A phenylalanine on a helix of the target, the transcription antitermination protein RfaH from Pseudovibrio, sits amid the site covered by a 66-residue minibinder. Whether each mutation strengthens or weakens binding is computed, as are all the structures, and none of it has been measured.

Target: MTVTLANDERRTLERNYQFIRSLIKGSSLEWVVVQTNPNCEDRAFESIRAVGVIAYLPMMTEVRTVKVTKKRFVKSCLMFPRYLLVGLDANAGQTCDLVRKCDGVEKILSATMEGAPHRVPVRELLRIVDTACEAEVGRKLIKGQLFNVGHEVMLVAGVGVQLKGVVREIQQGGERVRVEVEAFGRTANAFVPIDKVSLR

Starting binder: QPIYRPSELLAAMRQARDDLAAAGEDIPEGEARDKVLRYVNDDGEVMVLTISLSKKGFSLDFLPEQ

In silico complex, binder last:
Amino acid sequence: MTVTLANDERRTLERNYQFIRSLIKGSSLEWVVVQTNPNCEDRAFESIRAVGVIAYLPMMTEVRTVKVTKKRFVKSCLMFPRYLLVGLDANAGQTCDLVRKCDGVEKILSATMEGAPHRVPVRELLRIVDTACEAEVGRKLIKGQLFNVGHEVMLVAGVGVQLKGVVREIQQGGERVRVEVEAFGRTANAFVPIDKVSLR
Amino acid sequence: QPIYRPSELLAAMRQARDDLAAAGEDIPEGEARDKVLRYVNDDGEVMVLTISLSKKGFSLDFLPEQ
């Protein structure tokens, strides 16, 4: 099997990306960050959507080869384990409490001791979404860069730098890296293929 | 059918959800009610969005139109 058999899935991912981006840019949604229970990202995502709330779960795409058959397949993996973005429509009466009650949701990230939710600025939202989209839809960087733990890197989206971070772990024989980035109002781990990362 | 701008899309989705819920009673297992919306994305392309209501709640799907 070739990567071309995943074209319909890739187009669906691109449509979802464009949809979320359009809402961030063109609507009055209030965007907050949900931290899910461990291993409950898909459950929380579906539970939140089931009550009519807009949610976005950043994903990345890998091409994997099955050793026995030597066939290729496309695998989508979480870019930010335990995190997803939620757009609340106040005109529909959507509140943080509605989201907190959803299955798989641990909490909404807070900005203050009183528990007021962290509102994600539009510029930061777009930076995160565009970076995740480039990782998800398979745009590649120049191959051959070498990375070590401690290197300052960028998660590159198309024509621009979207997120900056530091390599903390190199995984899968050097094919993936754990990059510590500033996102969601905190330090977060991003797990990305090495071909989506460049030295600063 | 109308083609929404992003600034209009959220209100159209809200109305679609309300219409789907107002059609009433229990939805049988395995069935769904759908509303199809068209909108212009940030790149100027017309996209198709399907909002569905089933026993499990709402869902969204992106179908190829053209």

That phenylalanine is target F19, and binder residues L9, M13, Y39, L49 and L60 gather around it from the first helix and three strands. Each mutant is compared with the parent sequence, meaning the best design up to that point.

## R17P

R17P may render the binder far less potent than the parent sequence, by prediction. R17, in the first helix, lies against target G52 and hydrogen-bonds to its backbone. Proline cannot donate that bond and probably distorts the helix. The binder settles differently, with P17 against target R186.

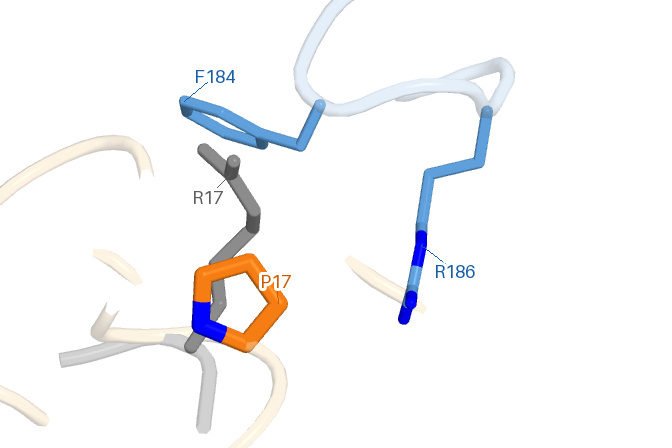
R17P near target F184 and R186, with the old binder overlaid on the new pose, the old side chain gray, the new one orange and target residues blue. Here and below, any dashes link polar atoms that lie close in one sampled model; the discussion ignores those that don't recur across predictions.

## P6Q+L10Q

For the P6Q+L10Q mutant, predicted binding deteriorates sharply. In the parent's first helix, P6 touches target S22, while L10 nestles against target S27, L29 and D89. The glutamines instead meet target G158, V159 and V161 in another pose. Polar amides may suit the original patch poorly, though neither mutation is isolated here.

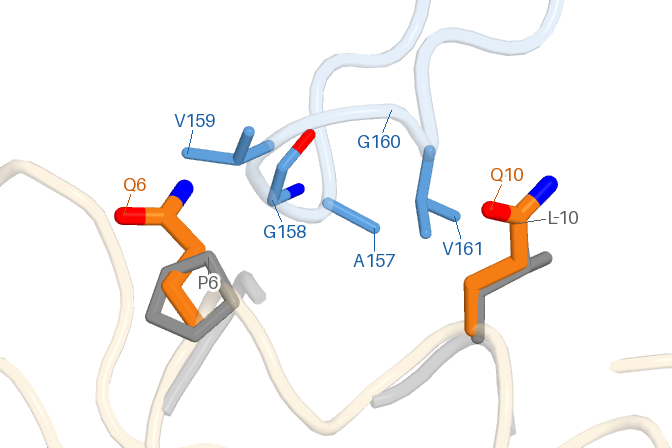
P6Q+L10Q by target A157 to V161, with the old binder overlaid on the new pose.

## L9M+L10F

The L9M+L10F mutant, modelled with the target, is seemingly a much weaker binder. L9 normally contacts target F19 and L23, beside L10 on the helix, and the mutant cannot be placed reliably. Both replacements are hydrophobic, which suggests that shape matters at one or both positions.

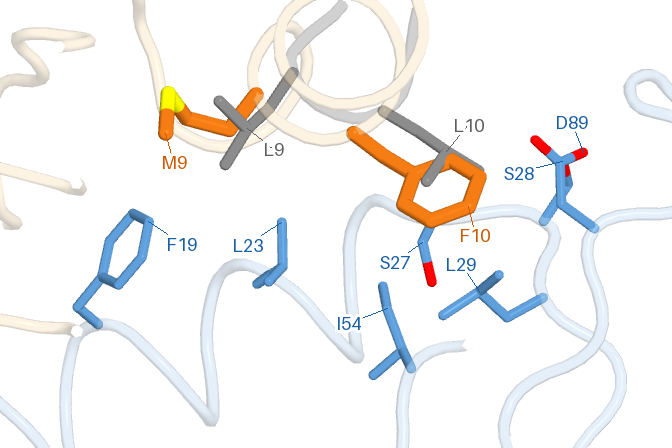
L9M+L10F with target F19, L23, S27, L29 and D89.

## Y39E

What Y39E is expected to produce is far weaker binding. Y39, on the first strand, rests against target F19, and with glutamate no convincing complex forms. The likely cost is trading an aromatic contact for a charge beside a nonpolar ring.

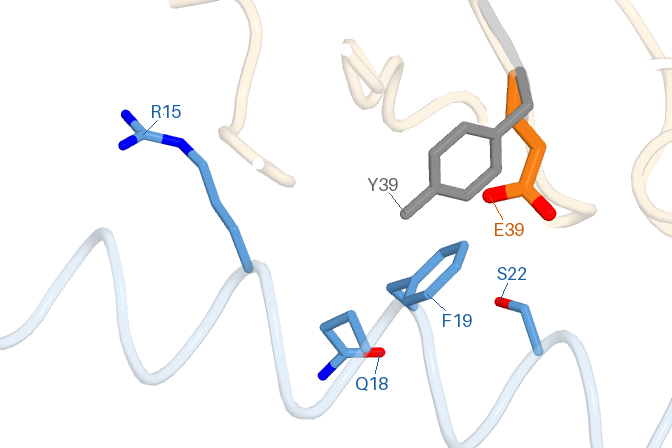
Y39E, overlaid on the parent's pose, with target R15, Q18, F19 and S22.

## R17K+E25V

Here R17K+E25V raises predicted binding. Lysine keeps the hydrogen bond to the backbone of target G52, without arginine's additional packing there. Binder position 25 lies in a loop and has no lasting target contact before or after. The contacts do not explain the gain, and neither mutation can be credited alone. Both enter the parent sequence.

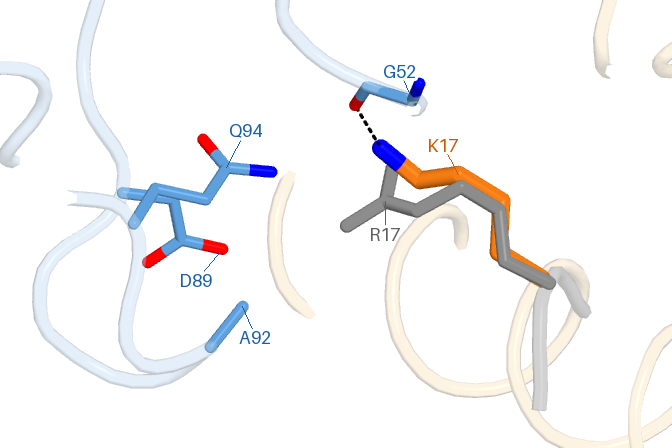
R17K with target G52, D89, A92 and Q94.

## L10F+R14E

L10F+R14E is predicted to leave the binder much less potent than the new parent sequence. Both original helix residues meet target D89, R14 through a salt bridge, and R14 also lies along target N91 and A92. The mutant has no dependable placement. Glutamate could repel the aspartate, and phenylalanine could crowd the space that leucine fills.

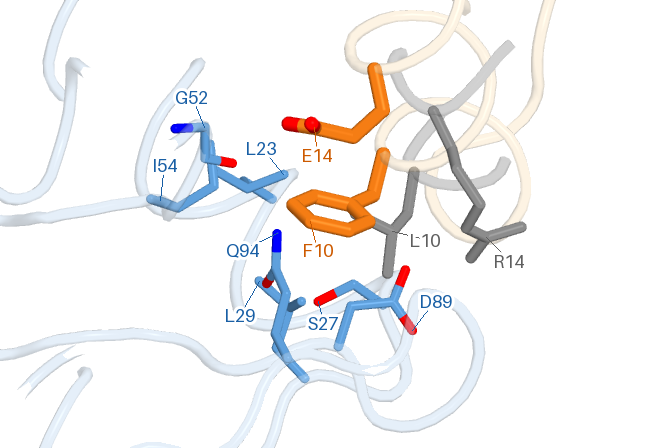
L10F+R14E with target L23, S27, L29, D89 and Q94.

## R14Y+F62I

For R14Y+F62I, computed binding falls steeply. Tyrosine removes the charge that pairs with target D89, while isoleucine replaces a third-strand ring lying against target R15, N16 and F19. The resulting pose is uncertain, and this pair alone cannot show which change is responsible.

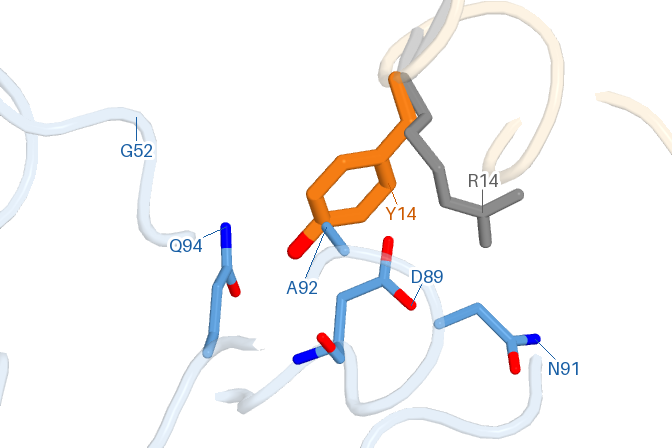
R14Y from the double mutant, overlaid on the parent's pose, with target D89, N91 and A92.

## K56L+F58K

Modelled in complex, K56L+F58K appears to be a far weaker binder. Loop residue K56 only grazes target A50, whereas F58, on the third strand, covers target A50 and G52 and shares a backbone hydrogen bond with A50. No trustworthy pose remains. Losing the ring may unsettle that pairing, although K56L could contribute.

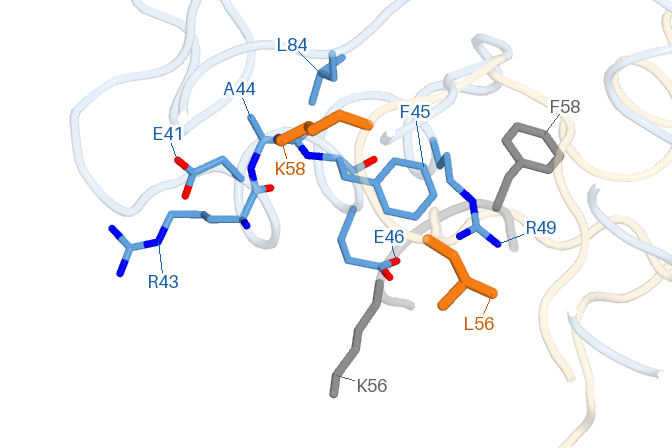
K56L+F58K, overlaid on the parent's pose, with target F45, E46 and R49.

## S7D+K17M

What S7D+K17M produces in the model is much weaker binding. In the first helix, S7 brushes target G26, while D7 holds no contact. Methionine cannot make lysine's hydrogen bond to target G52, and it ends up by target A183, F184 and R186 in a changed pose. Together with R17P, this suggests that position 17 needs a donor, though S7D is not tested separately.

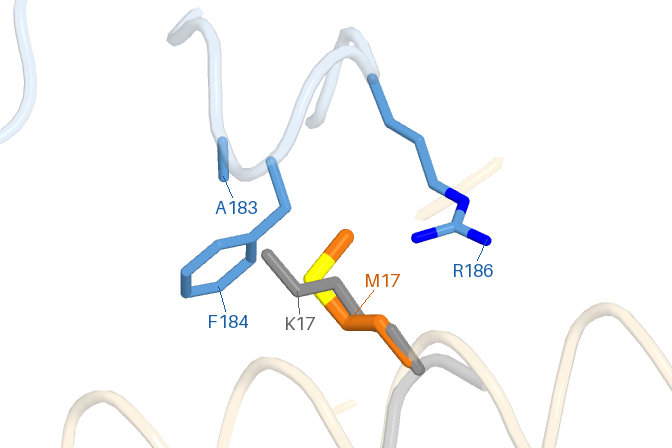
K17M by target A183, F184 and R186, with the old binder overlaid on the new pose.

## L60Y

Here L60Y keeps predicted binding about steady. L60, on the third strand, touches target F19 and makes a backbone hydrogen bond to target R49. Tyrosine instead leans on target R49 and I54, so the new contacts may offset the old. The parent sequence keeps leucine.

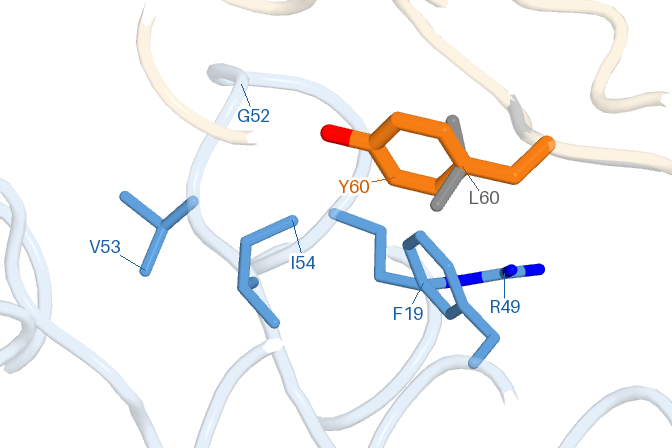
L60Y with target F19, R49 and I54.

## R14Y

R14Y alone is expected to render the binder far less potent. A neutral ring cannot replace the salt bridge to target D89, and the model finds no reliable arrangement. This mutation would be enough to account for the earlier R14Y+F62I result, leaving the effect of F62I unknown.

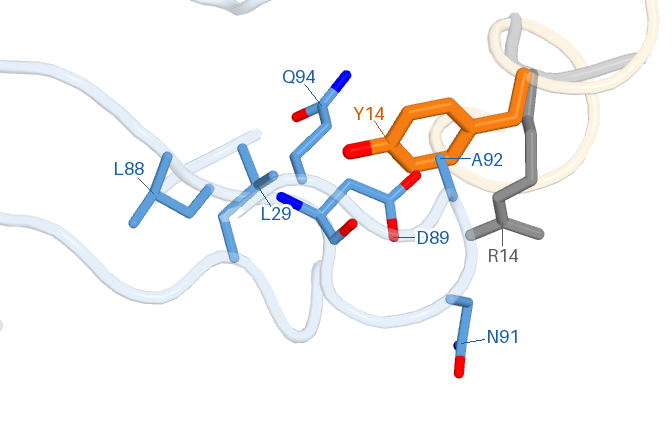
R14Y, overlaid on the parent's pose, with target L29, D89, N91 and A92.

## L10Q+N41D

For L10Q+N41D, modelled binding deteriorates. N41, on the first strand, only skims target Q18 and S22. In the mutant's altered pose, D41 forms a salt bridge with target K196, and Q10 meets target V161 instead of the patch around target L29. The new charge pair apparently fails to make up for leaving the original site.

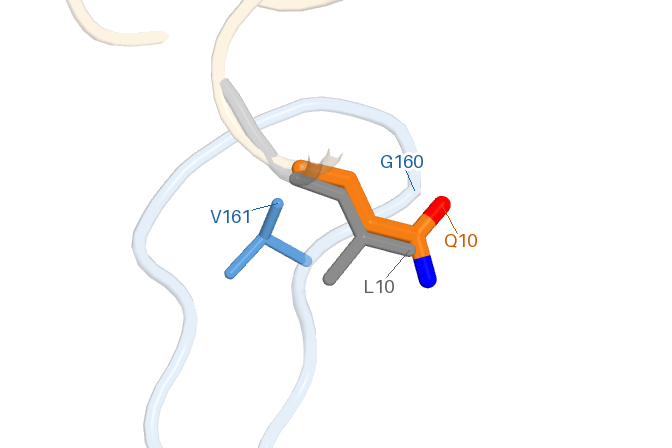
L10Q by target G160 and V161, with the old binder overlaid on the new pose.

## N41Y+F58L

The N41Y+F58L mutant is, as modelled, a much weaker binder. It puts a bulky ring near target Q18 and S22 and removes the one covering target A50 and G52, leaving no clear binding mode. Both mutants lacking binder F58 fare badly, which hints that its ring matters, but each carries a second mutation.

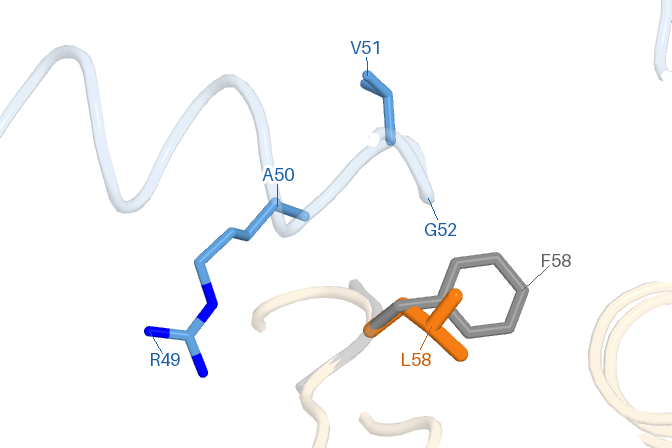
F58L, overlaid on the parent's pose, with target R49, A50, V51 and G52.

## F62V

What F62V is predicted to produce is tighter binding. Phenylalanine lies against target R15, N16 and F19. Valine retains the F19 contact and gains a backbone hydrogen bond to R15. A small, beta-branched side chain suits a strand and may let the backbone approach more closely. F62V joins the parent sequence.

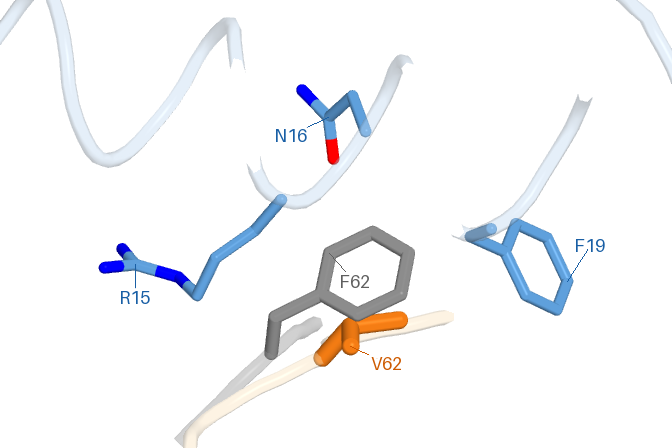
F62V with target R15, N16 and F19.

## P6F

Here P6F lowers computed binding. In this parent, P6 in the first helix makes only glancing contact with target S22 and G26, while phenylalanine presses on target S22 and L23. Binder K17 gains packing against target G52, and binder D42 a hydrogen bond to target S22. However, binder L9 loses target L23, binder L10 loses target D89, and D42 loses its salt bridge to target R21. The ring seems to displace more useful contacts than it adds, and proline stays.

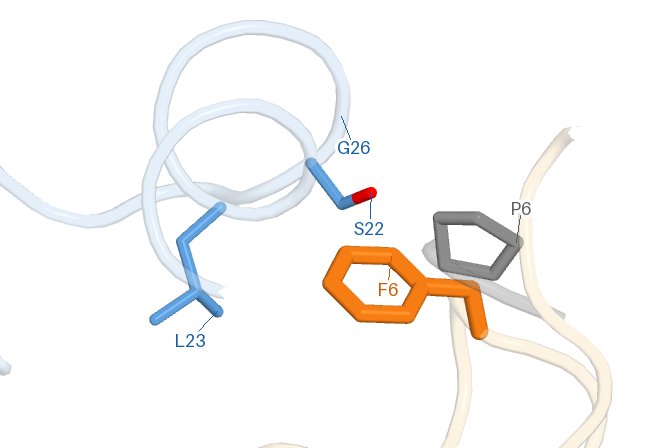
P6F with target S22, L23 and G26.

## L10Q

L10Q by itself may make the binder far less potent, according to the prediction. Leucine's fit against target S27, L29 and D89 gives way to an unresolved pose. Every mutant with glutamine or phenylalanine here loses ground, consistent with a need for a medium-sized aliphatic side chain.

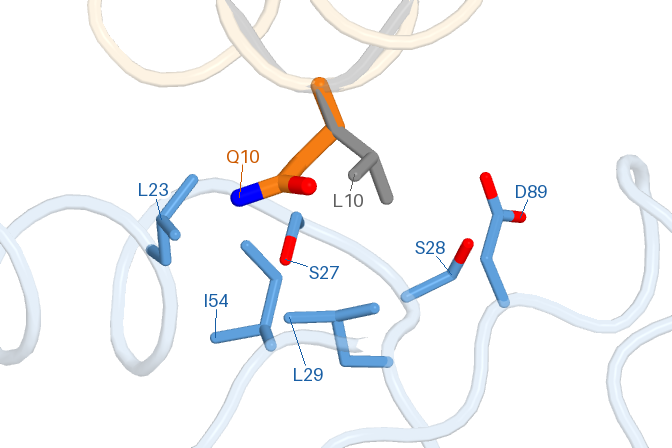
L10Q, overlaid on the parent's pose, with target L23, S27, L29 and D89.

## R14K

For R14K, predicted binding deteriorates greatly. Lysine keeps the positive charge, yet the complex cannot be modelled with confidence. Since glutamate and tyrosine also fare badly, arginine's reach and flat guanidinium group are probably needed to pair with target D89 while lying along target N91 and A92.

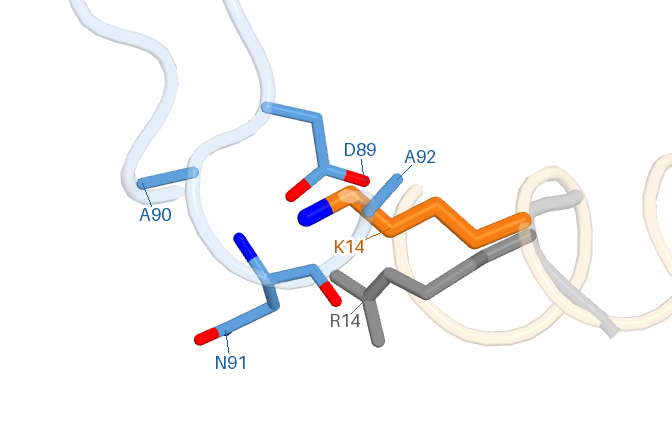
R14K, overlaid on the parent's pose, with target D89, A90, N91 and A92.

## What the target wants

The best design overall is R17K+E25V+F62V, which has a confidently modelled interface and is predicted to bind better than the starting binder.

Final binder: QPIYRPSELLAAMRQAKDDLAAAGVDIPEGEARDKVLRYVNDDGEVMVLTISLSKKGFSLDVLPEQ

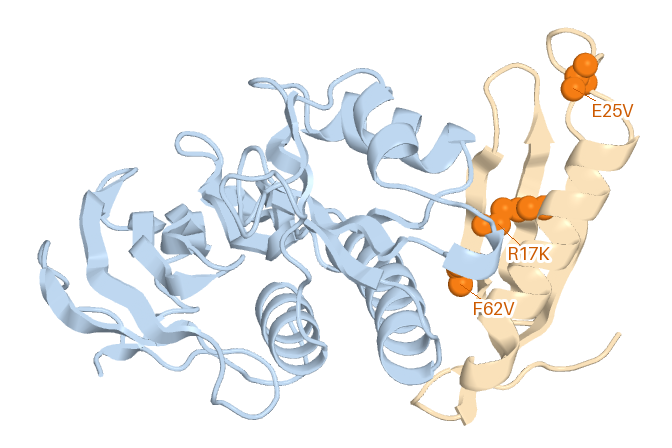
The whole final complex, with the target pale blue, the binder pale orange and the side chains of R17K+E25V+F62V as orange spheres.

The predictions favor a nonpolar enclosure for target F19, built from binder L9, M13, Y39, L49, L60 and V62. Valine does better than phenylalanine at position 62, and position 60 tolerates tyrosine. Around target L29 and D89, they favor leucine at binder position 10 and specifically arginine at 14, both supported by single mutations.

Less directly, they favor a hydrogen-bond donor such as lysine at binder position 17, facing target G52, and an aromatic ring at 58, over target A50 and G52. Binder D42 pairs with target R21 and K25, though it is never varied.

The changes to avoid are a polar residue at position 10, an acid at 39, proline at 17, a bulky ring at 6 and replacement of R14, even by lysine.